Interviewer: The target is the HAD-hydrolase yfnB from Exiguobacterium: MKRYDAILFDVDDTLLDFKQSEHVALEQLLAAHNVRMTDELKQQYVAINSGLWRAFERGEVGREDVLMGRHTQLFDTLGITINAHEVEQRYRDHLHAGVHVIDGALELVQTLSEQYPLYIVTNGVTETQFKRLEASGLLPYFQDVFVSDATGSQKPMKPFFDYVFERVSDVTPERGLIVGDSLTADIAGGRMYGLDTCWYNPHEVAATVETTYEIRDLNELKTIL

The starting design is a 91-residue minibinder: HSDEDRFELEAVRRFRGLPVDDPAAFQRGLRYFLHVLDRLGLEVLQEAAAKLDAFRASLAESGKDDPATRRLRRRAERARARVERLIRKRQ

Predicted structure:
Amino acid sequence: MKRYDAILFDVDDTLLDFKQSEHVALEQLLAAHNVRMTDELKQQYVAINSGLWRAFERGEVGREDVLMGRHTQLFDTLGITINAHEVEQRYRDHLHAGVHVIDGALELVQTLSEQYPLYIVTNGVTETQFKRLEASGLLPYFQDVFVSDATGSQKPMKPFFDYVFERVSDVTPERGLIVGDSLTADIAGGRMYGLDTCWYNPHEVAATVETTYEIRDLNELKTIL
Amino acid sequence: HSDEDRFELEAVRRFRGLPVDDPAAFQRGLRYFLHVLDRLGLEVLQEAAAKLDAFRASLAESGKDDPATRRLRRRAERARARVERLIRKRQ
């Protein structure tokens, strides 16, 4: 008898290597403006982008504020005036072209999909996430894909999970497992909603939130399940 | 128009063009369509119900029972049930 009736997966830095895709996309964007990428610029952009997404998780900014603000903030430090919408579209075009799968993710998802209904839960942008999931080969194994911008809410907020569980018929939260790398969005959010949680922690960061399981390699899920 | 509005228009356009006798293509388009399903009006939902019924009939006629086909059959059945529920709400 299976312990779970549904498994919810985060995408970025859980199944897909967003950090690598971000690096390539940012480098190409900067090159289009005759700027050579440096470690310093990369770290500055990463800090801006992650800070904006964390503010989004807290409900302090909207999605447009993140998508536009990350570019304007970086280019302001370079003294370059940009059209934020054009830059964001170009950046996303690069993200769509450069998809990298986390080691072991495809095989794990293929295996688990034979036993469990699988779902995506992500705070990203709808078009970007669908294109990346399709290009990676992951999309066929998921019953449904839940992206924050379609729900009017986001992880870790209750309304986001309400939206998800209204559509994951015949599954109570207590029979669900969420798998993700984010202690705030995935683990704290899942725990507050009544899900069991599996924290993907390949870098062995210290836990700040209780979790049901902690794994360092995605294939450890096969042992747990 | 917003990114979600553009995604919805493209998802509906893609769904309308899906061949009912190509399970792989149908599967890809169905996932996009499910994302926008709750936003669709009655006429589009009725069209979707008919197309899903045709696809399910095509799957049954194929006789395939591999794991991928079983998953797709279940997904199509769930989609059809969701469409029916939404049609009732719109009426």

How does it sit on the target?

Designer: Every structure and binding outcome here is computed, and nothing is measured. On binder helix 1, Glu4 and Phe7 lie against the target's Thr126, while Arg14 pairs with its Glu134. Helix 2 sets Tyr32 and His35 against target Phe130, and helix 4 extends arginines toward target Glu114, Gln143 and Asp144.

Interviewer: Each trial is compared with the best so far, the working design. What comes of changing arginine 28 to proline?

Designer: It ranks better and is kept. On helix 2, the arginine only grazes target Glu134, whereas proline rests against it. The compact ring may fit more neatly, and binder Arg31 also gains a salt bridge to target Asp144.

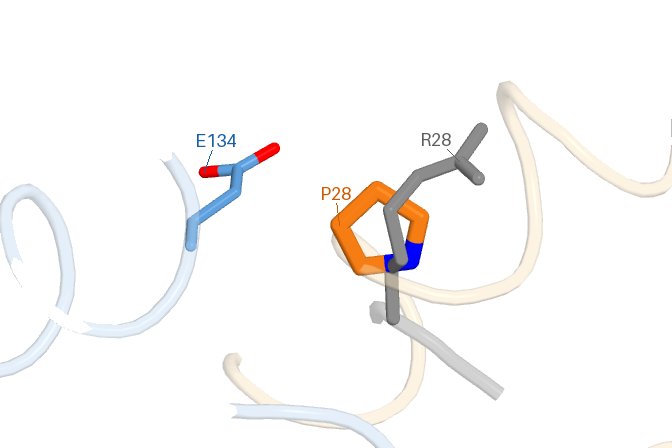
Arginine 28 to proline beside target Glu134, with the old side chain gray, the new one orange and target residues blue. Only one of the repeated predictions is pictured each time, with dashes for its possible hydrogen bonds; some don't hold up in repeat predictions, and the text doesn't count them.

Interviewer: And next door, glutamine 27 to histidine?

Designer: Predicted affinity is lower, so glutamine stays. Both residues touch target Pro140, and histidine adds a hydrogen bond to its backbone. However, binder Arg31 loses its bridge to target Asp144, which may outweigh that gain.

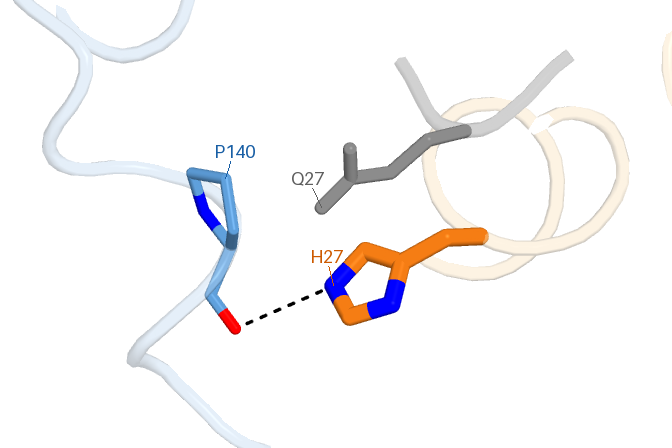
Glutamine 27 to histidine beside target Pro140.

Interviewer: What about phenylalanine 7 to leucine?

Designer: That ranks far worse. The phenylalanine ring lies across target Thr126, Glu127 and Phe130, and with leucine the binder cannot be placed reliably. Leucine is hydrophobic too, so this patch may need a broad, flat side chain.

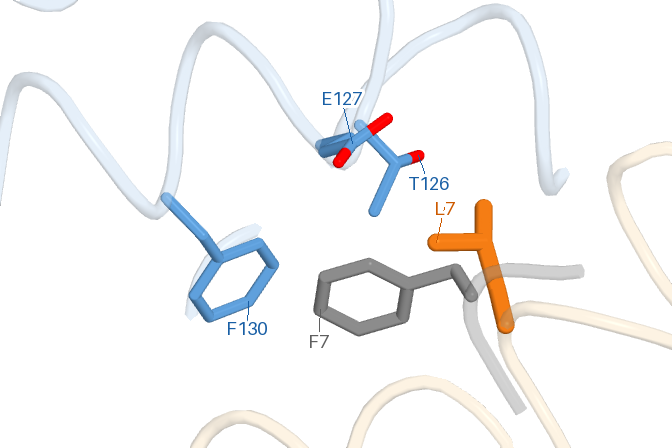
Phenylalanine 7 to leucine, with target Thr126, Glu127 and Phe130.

Interviewer: How does tyrosine 32 to phenylalanine fare?

Designer: It is predicted to bind far more weakly. The ring still meets target Phe130, Glu134 and Leu139, but hydrogen bonds to Glu134 and the backbone of Phe130 and Lys131 disappear. That suggests the tyrosine hydroxyl helps anchor helix 2.

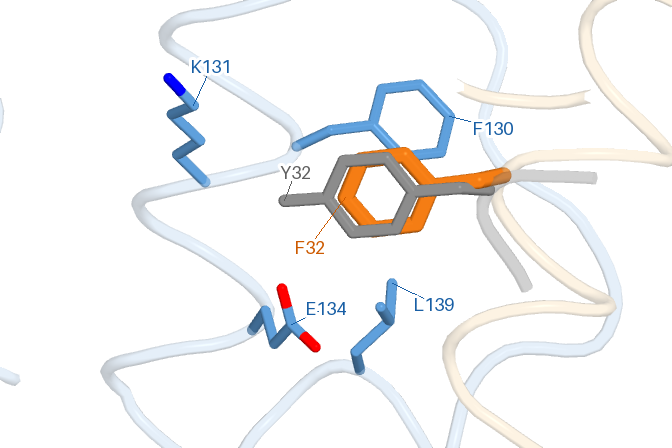
Tyrosine 32 to phenylalanine among target Phe130, Lys131, Glu134 and Leu139.

Interviewer: Glutamate 4 to aspartate?

Designer: Predicted affinity is much lower. Glutamate hydrogen-bonds to target Thr126 and lies against Asp149 and Ala150 as well. Aspartate gives no dependable model of the complex. It has the same charge but is a carbon shorter, so reach probably matters.

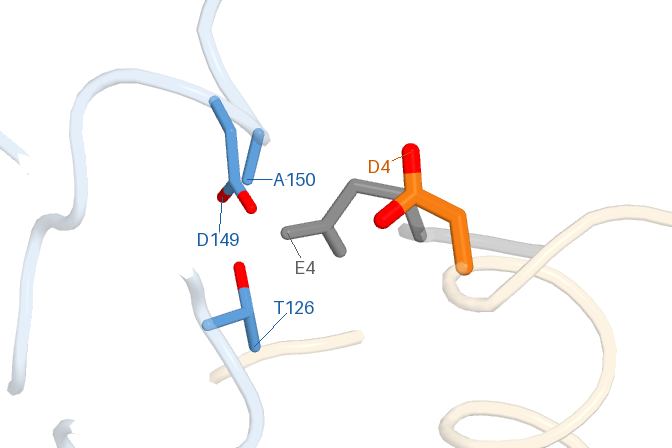
Glutamate 4 to aspartate near target Thr126, Asp149 and Ala150.

Interviewer: What happens with arginine 14 to histidine?

Designer: The design ranks far worse, and its position on the target becomes uncertain. Arginine forms a salt bridge with target Glu134, which histidine, shorter and mostly neutral, is unlikely to replace.

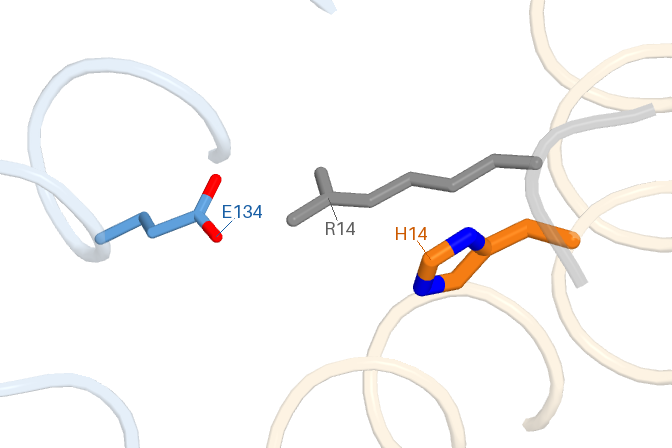
Arginine 14 to histidine beside target Glu134.

Interviewer: And aspartate 3 to isoleucine?

Designer: Much weaker binding is predicted. The change removes a negative charge near target Asp149 and adds contact with target Arg92, both seemingly helpful. But its helix 1 neighbor Glu4 loses its hold on target Thr126 and Asp149, which may be the greater cost.

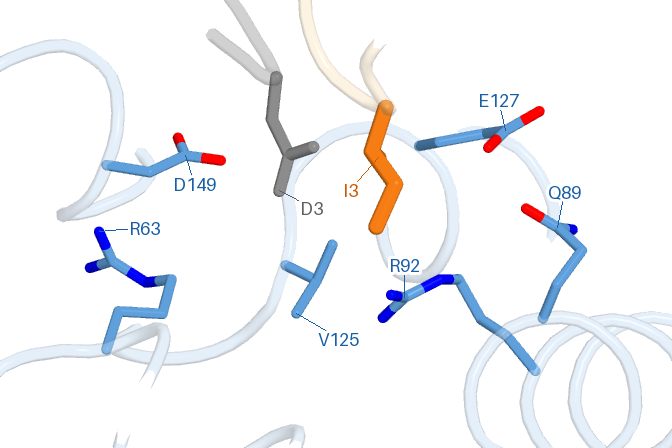
Aspartate 3 to isoleucine, with target residues including Arg63, Arg92 and Asp149.

Interviewer: What does glutamate 4 to leucine do?

Designer: It ranks far worse. Leucine avoids the like charge of target Asp149, but touches only Ala150 and cannot hydrogen-bond to Thr126. The polar tip of glutamate seems worth the possible repulsion.

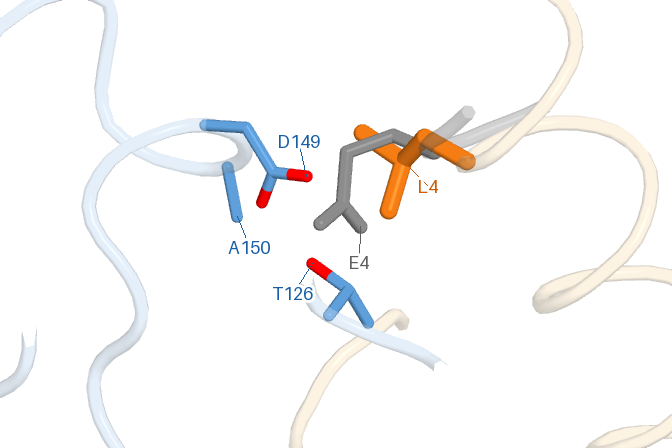
Glutamate 4 to leucine near target Thr126, Asp149 and Ala150.

Interviewer: On helix 2, histidine 35 to tyrosine?

Designer: The ranking is about the same, and histidine stays. Tyrosine preserves the contacts with target Thr126, Phe130 and Val147, reaches Ala150 and hydrogen-bonds to Thr126. Either ring appears to fit, though the contacts don't explain why the additions bring no benefit.

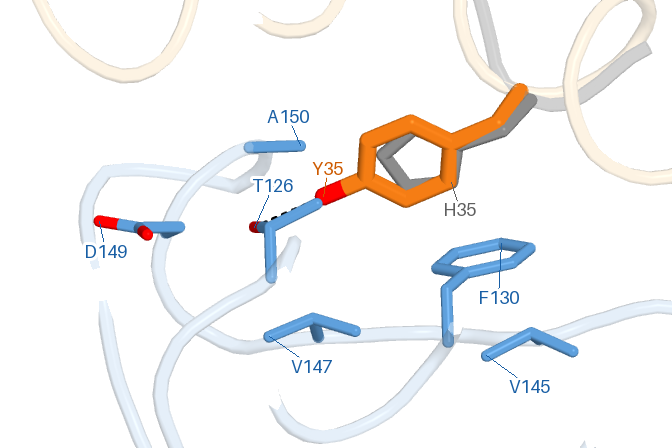
Histidine 35 to tyrosine, with target residues including Thr126, Phe130, Val147 and Ala150.

Interviewer: Further along, aspartate 38 to lysine?

Designer: Predicted affinity drops. Aspartate sits just within reach of target Arg167, and lysine puts a positive charge beside that positive residue. Repulsion is the likely cause.

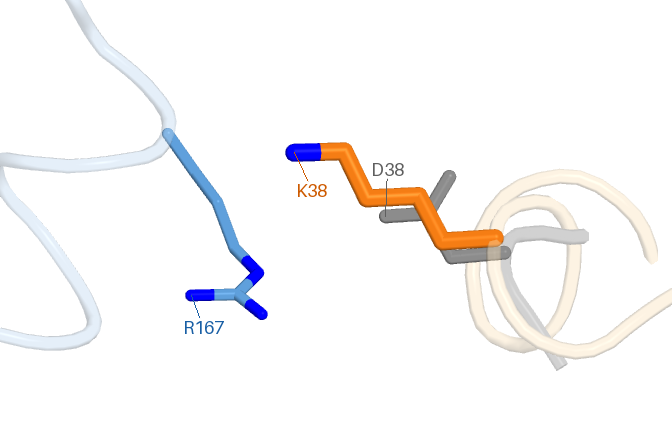
Aspartate 38 to lysine beside target Arg167.

Interviewer: How about phenylalanine 7 to isoleucine?

Designer: It ranks far worse, with no trustworthy bound arrangement. As with leucine, a smaller branched side chain probably cannot cover target Thr126, Glu127 and Phe130 the way the ring does.

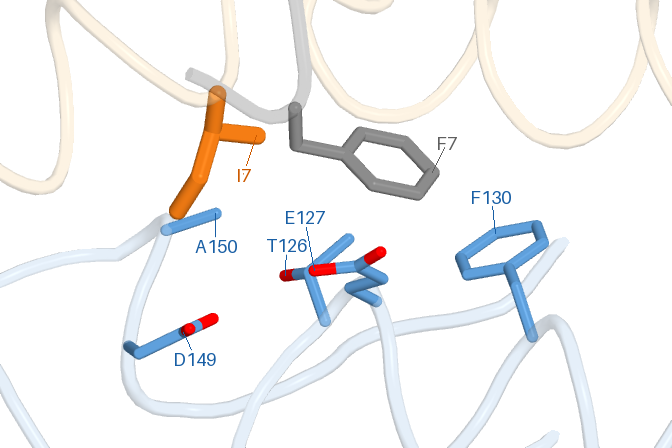
Phenylalanine 7 to isoleucine, with target residues including Thr126, Glu127 and Phe130.

Interviewer: Tyrosine 32 to leucine?

Designer: This is predicted to bind much more weakly, and the complex is too uncertain for contacts to be read. Leucine lacks both the hydroxyl that bonds to target Glu134 and the ring that meets Phe130 and Leu139, so both losses may contribute.

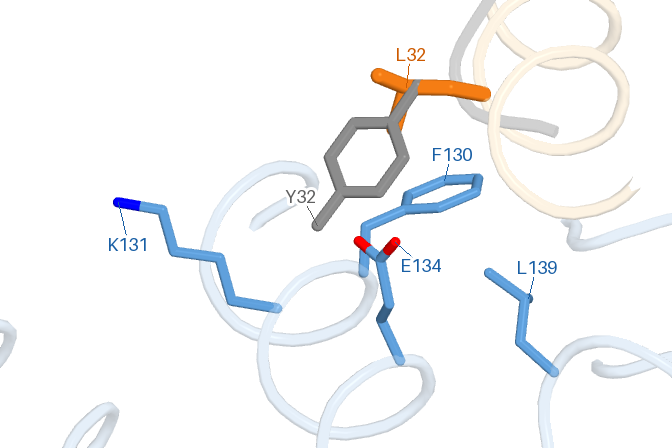
Tyrosine 32 to leucine among target Phe130, Lys131, Glu134 and Leu139.

Interviewer: What of glutamate 4 to alanine?

Designer: Predicted affinity is far lower. Alanine makes no lasting contact with the target. Taken with aspartate and leucine, this suggests the position needs both length and a hydrogen-bonding end to engage target Thr126.

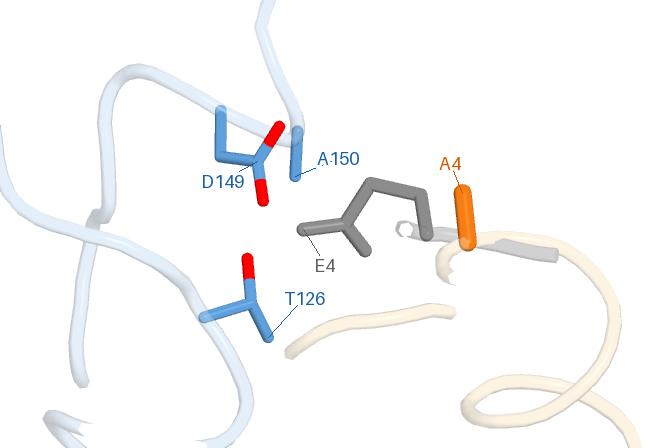
Glutamate 4 to alanine near target Thr126, Asp149 and Ala150.

Interviewer: And arginine 6 to lysine?

Designer: Predicted affinity is essentially unchanged, so arginine remains. On helix 1 it sits near the like charge of target Arg92, while lysine has no consistent partner. Neither seems to contribute much in this design.

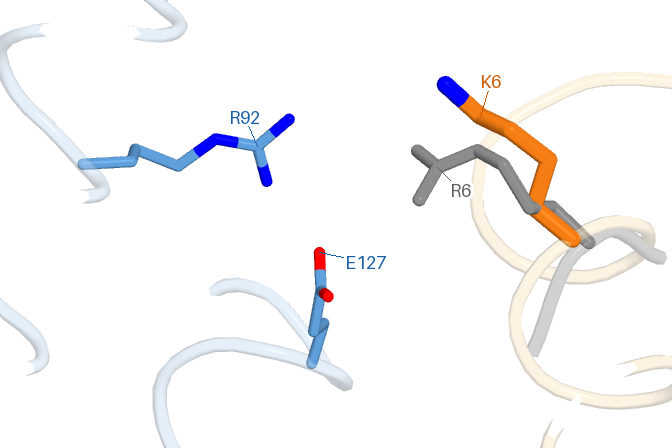
Arginine 6 to lysine near target Arg92 and Glu127.

Interviewer: What follows from arginine 31 to serine?

Designer: It ranks far better and joins Pro28 in the working design. Serine keeps this helix 2 position against target Leu139, but gives up the salt bridge to Asp144 and a hydrogen bond to the Gln143 backbone. Meanwhile, on helix 4, Pro67 meets target Glu114, and Arg71 reaches target Ser113 and the Pro140 backbone. Removing a bulky side chain may let that helix settle more favorably.

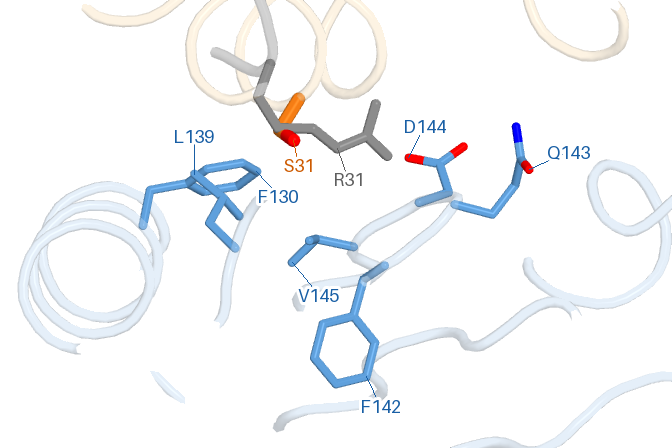
Arginine 31 to serine, with target residues including Leu139, Gln143 and Asp144.

Interviewer: With Ser31 in place, what does tyrosine 32 to phenylalanine do?

Designer: It ranks worse, so tyrosine stays. The ring contacts survive, but the hydrogen bond to target Glu134 goes. The penalty is smaller than before, yet the hydroxyl appears useful in both settings.

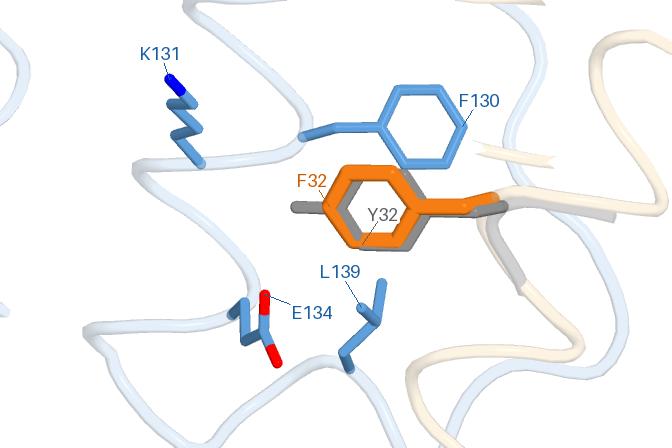
Tyrosine 32 to phenylalanine in the Ser31 design, among target Phe130, Lys131, Glu134 and Leu139.

Interviewer: Phenylalanine 7 to arginine?

Designer: The design is predicted to bind more weakly. Arginine keeps contact with target Thr126 but loses Glu127 and Phe130, and it forms no salt bridge in return. Again, the aromatic ring seems the better match.

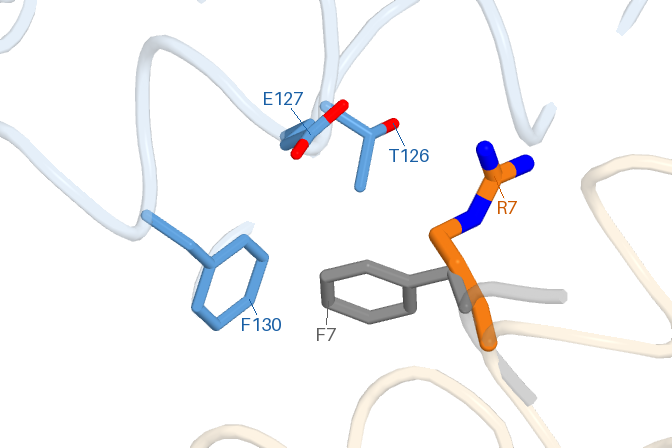
Phenylalanine 7 to arginine, with target Thr126, Glu127 and Phe130.

Interviewer: And on helix 4, arginine 75 to glutamine?

Designer: Predicted affinity is higher, and the change is kept. Both residues lie against target Gln143 and bond to it through their own backbone, but the side chain's hydrogen bond moves from the target backbone at Phe142 to that at Gln143. Binder Leu34 also gains contact with target Asp144, and binder Asp3 pairs with target Arg92. The shorter, neutral amide may let the whole binder seat better.

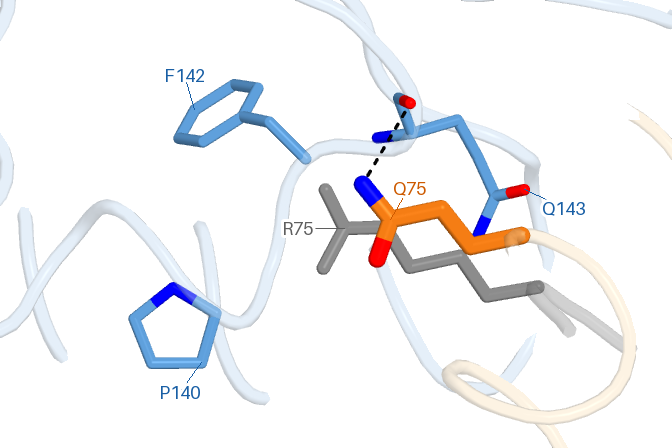
Arginine 75 to glutamine beside target Pro140, Phe142 and Gln143.

Interviewer: Which design is best overall?

Designer: The one combining arginine 28 to proline, arginine 31 to serine and arginine 75 to glutamine. It ranks far better than the start, and its interface is predicted with confidence.

Its sequence is: HSDEDRFELEAVRRFRGLPVDDPAAFQPGLSYFLHVLDRLGLEVLQEAAAKLDAFRASLAESGKDDPATRRLRRQAERARARVERLIRKRQ

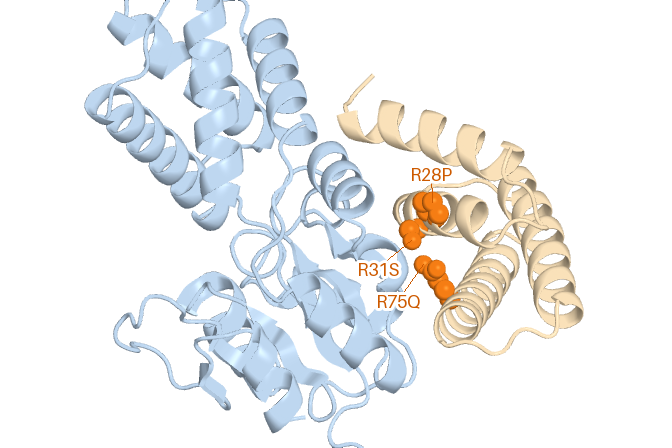
The final complex, with the target pale blue, the binder pale orange and the side chains that differ from the start as orange spheres.

Interviewer: So what does this target want from a binder?

Designer: The predictions favor aromatic rings around target Phe130, supported by well-placed polar groups. On the binder, that means phenylalanine at 7, tyrosine at 32 with its hydroxyl toward target Glu134, and histidine or tyrosine at 35. They also favor glutamate at 4 to reach target Thr126, arginine at 14 to pair with target Glu134, and keeping Asp3 and Gln27.

At binder positions 28, 31 and 75, the smaller, neutral proline, serine and glutamine are preferred to arginine, even at the price of a salt bridge. The changes to avoid are shortening Glu4 or Arg14, making position 3 or 4 hydrophobic, removing the rings at 7 and 32, and putting a positive charge at 38, opposite target Arg167.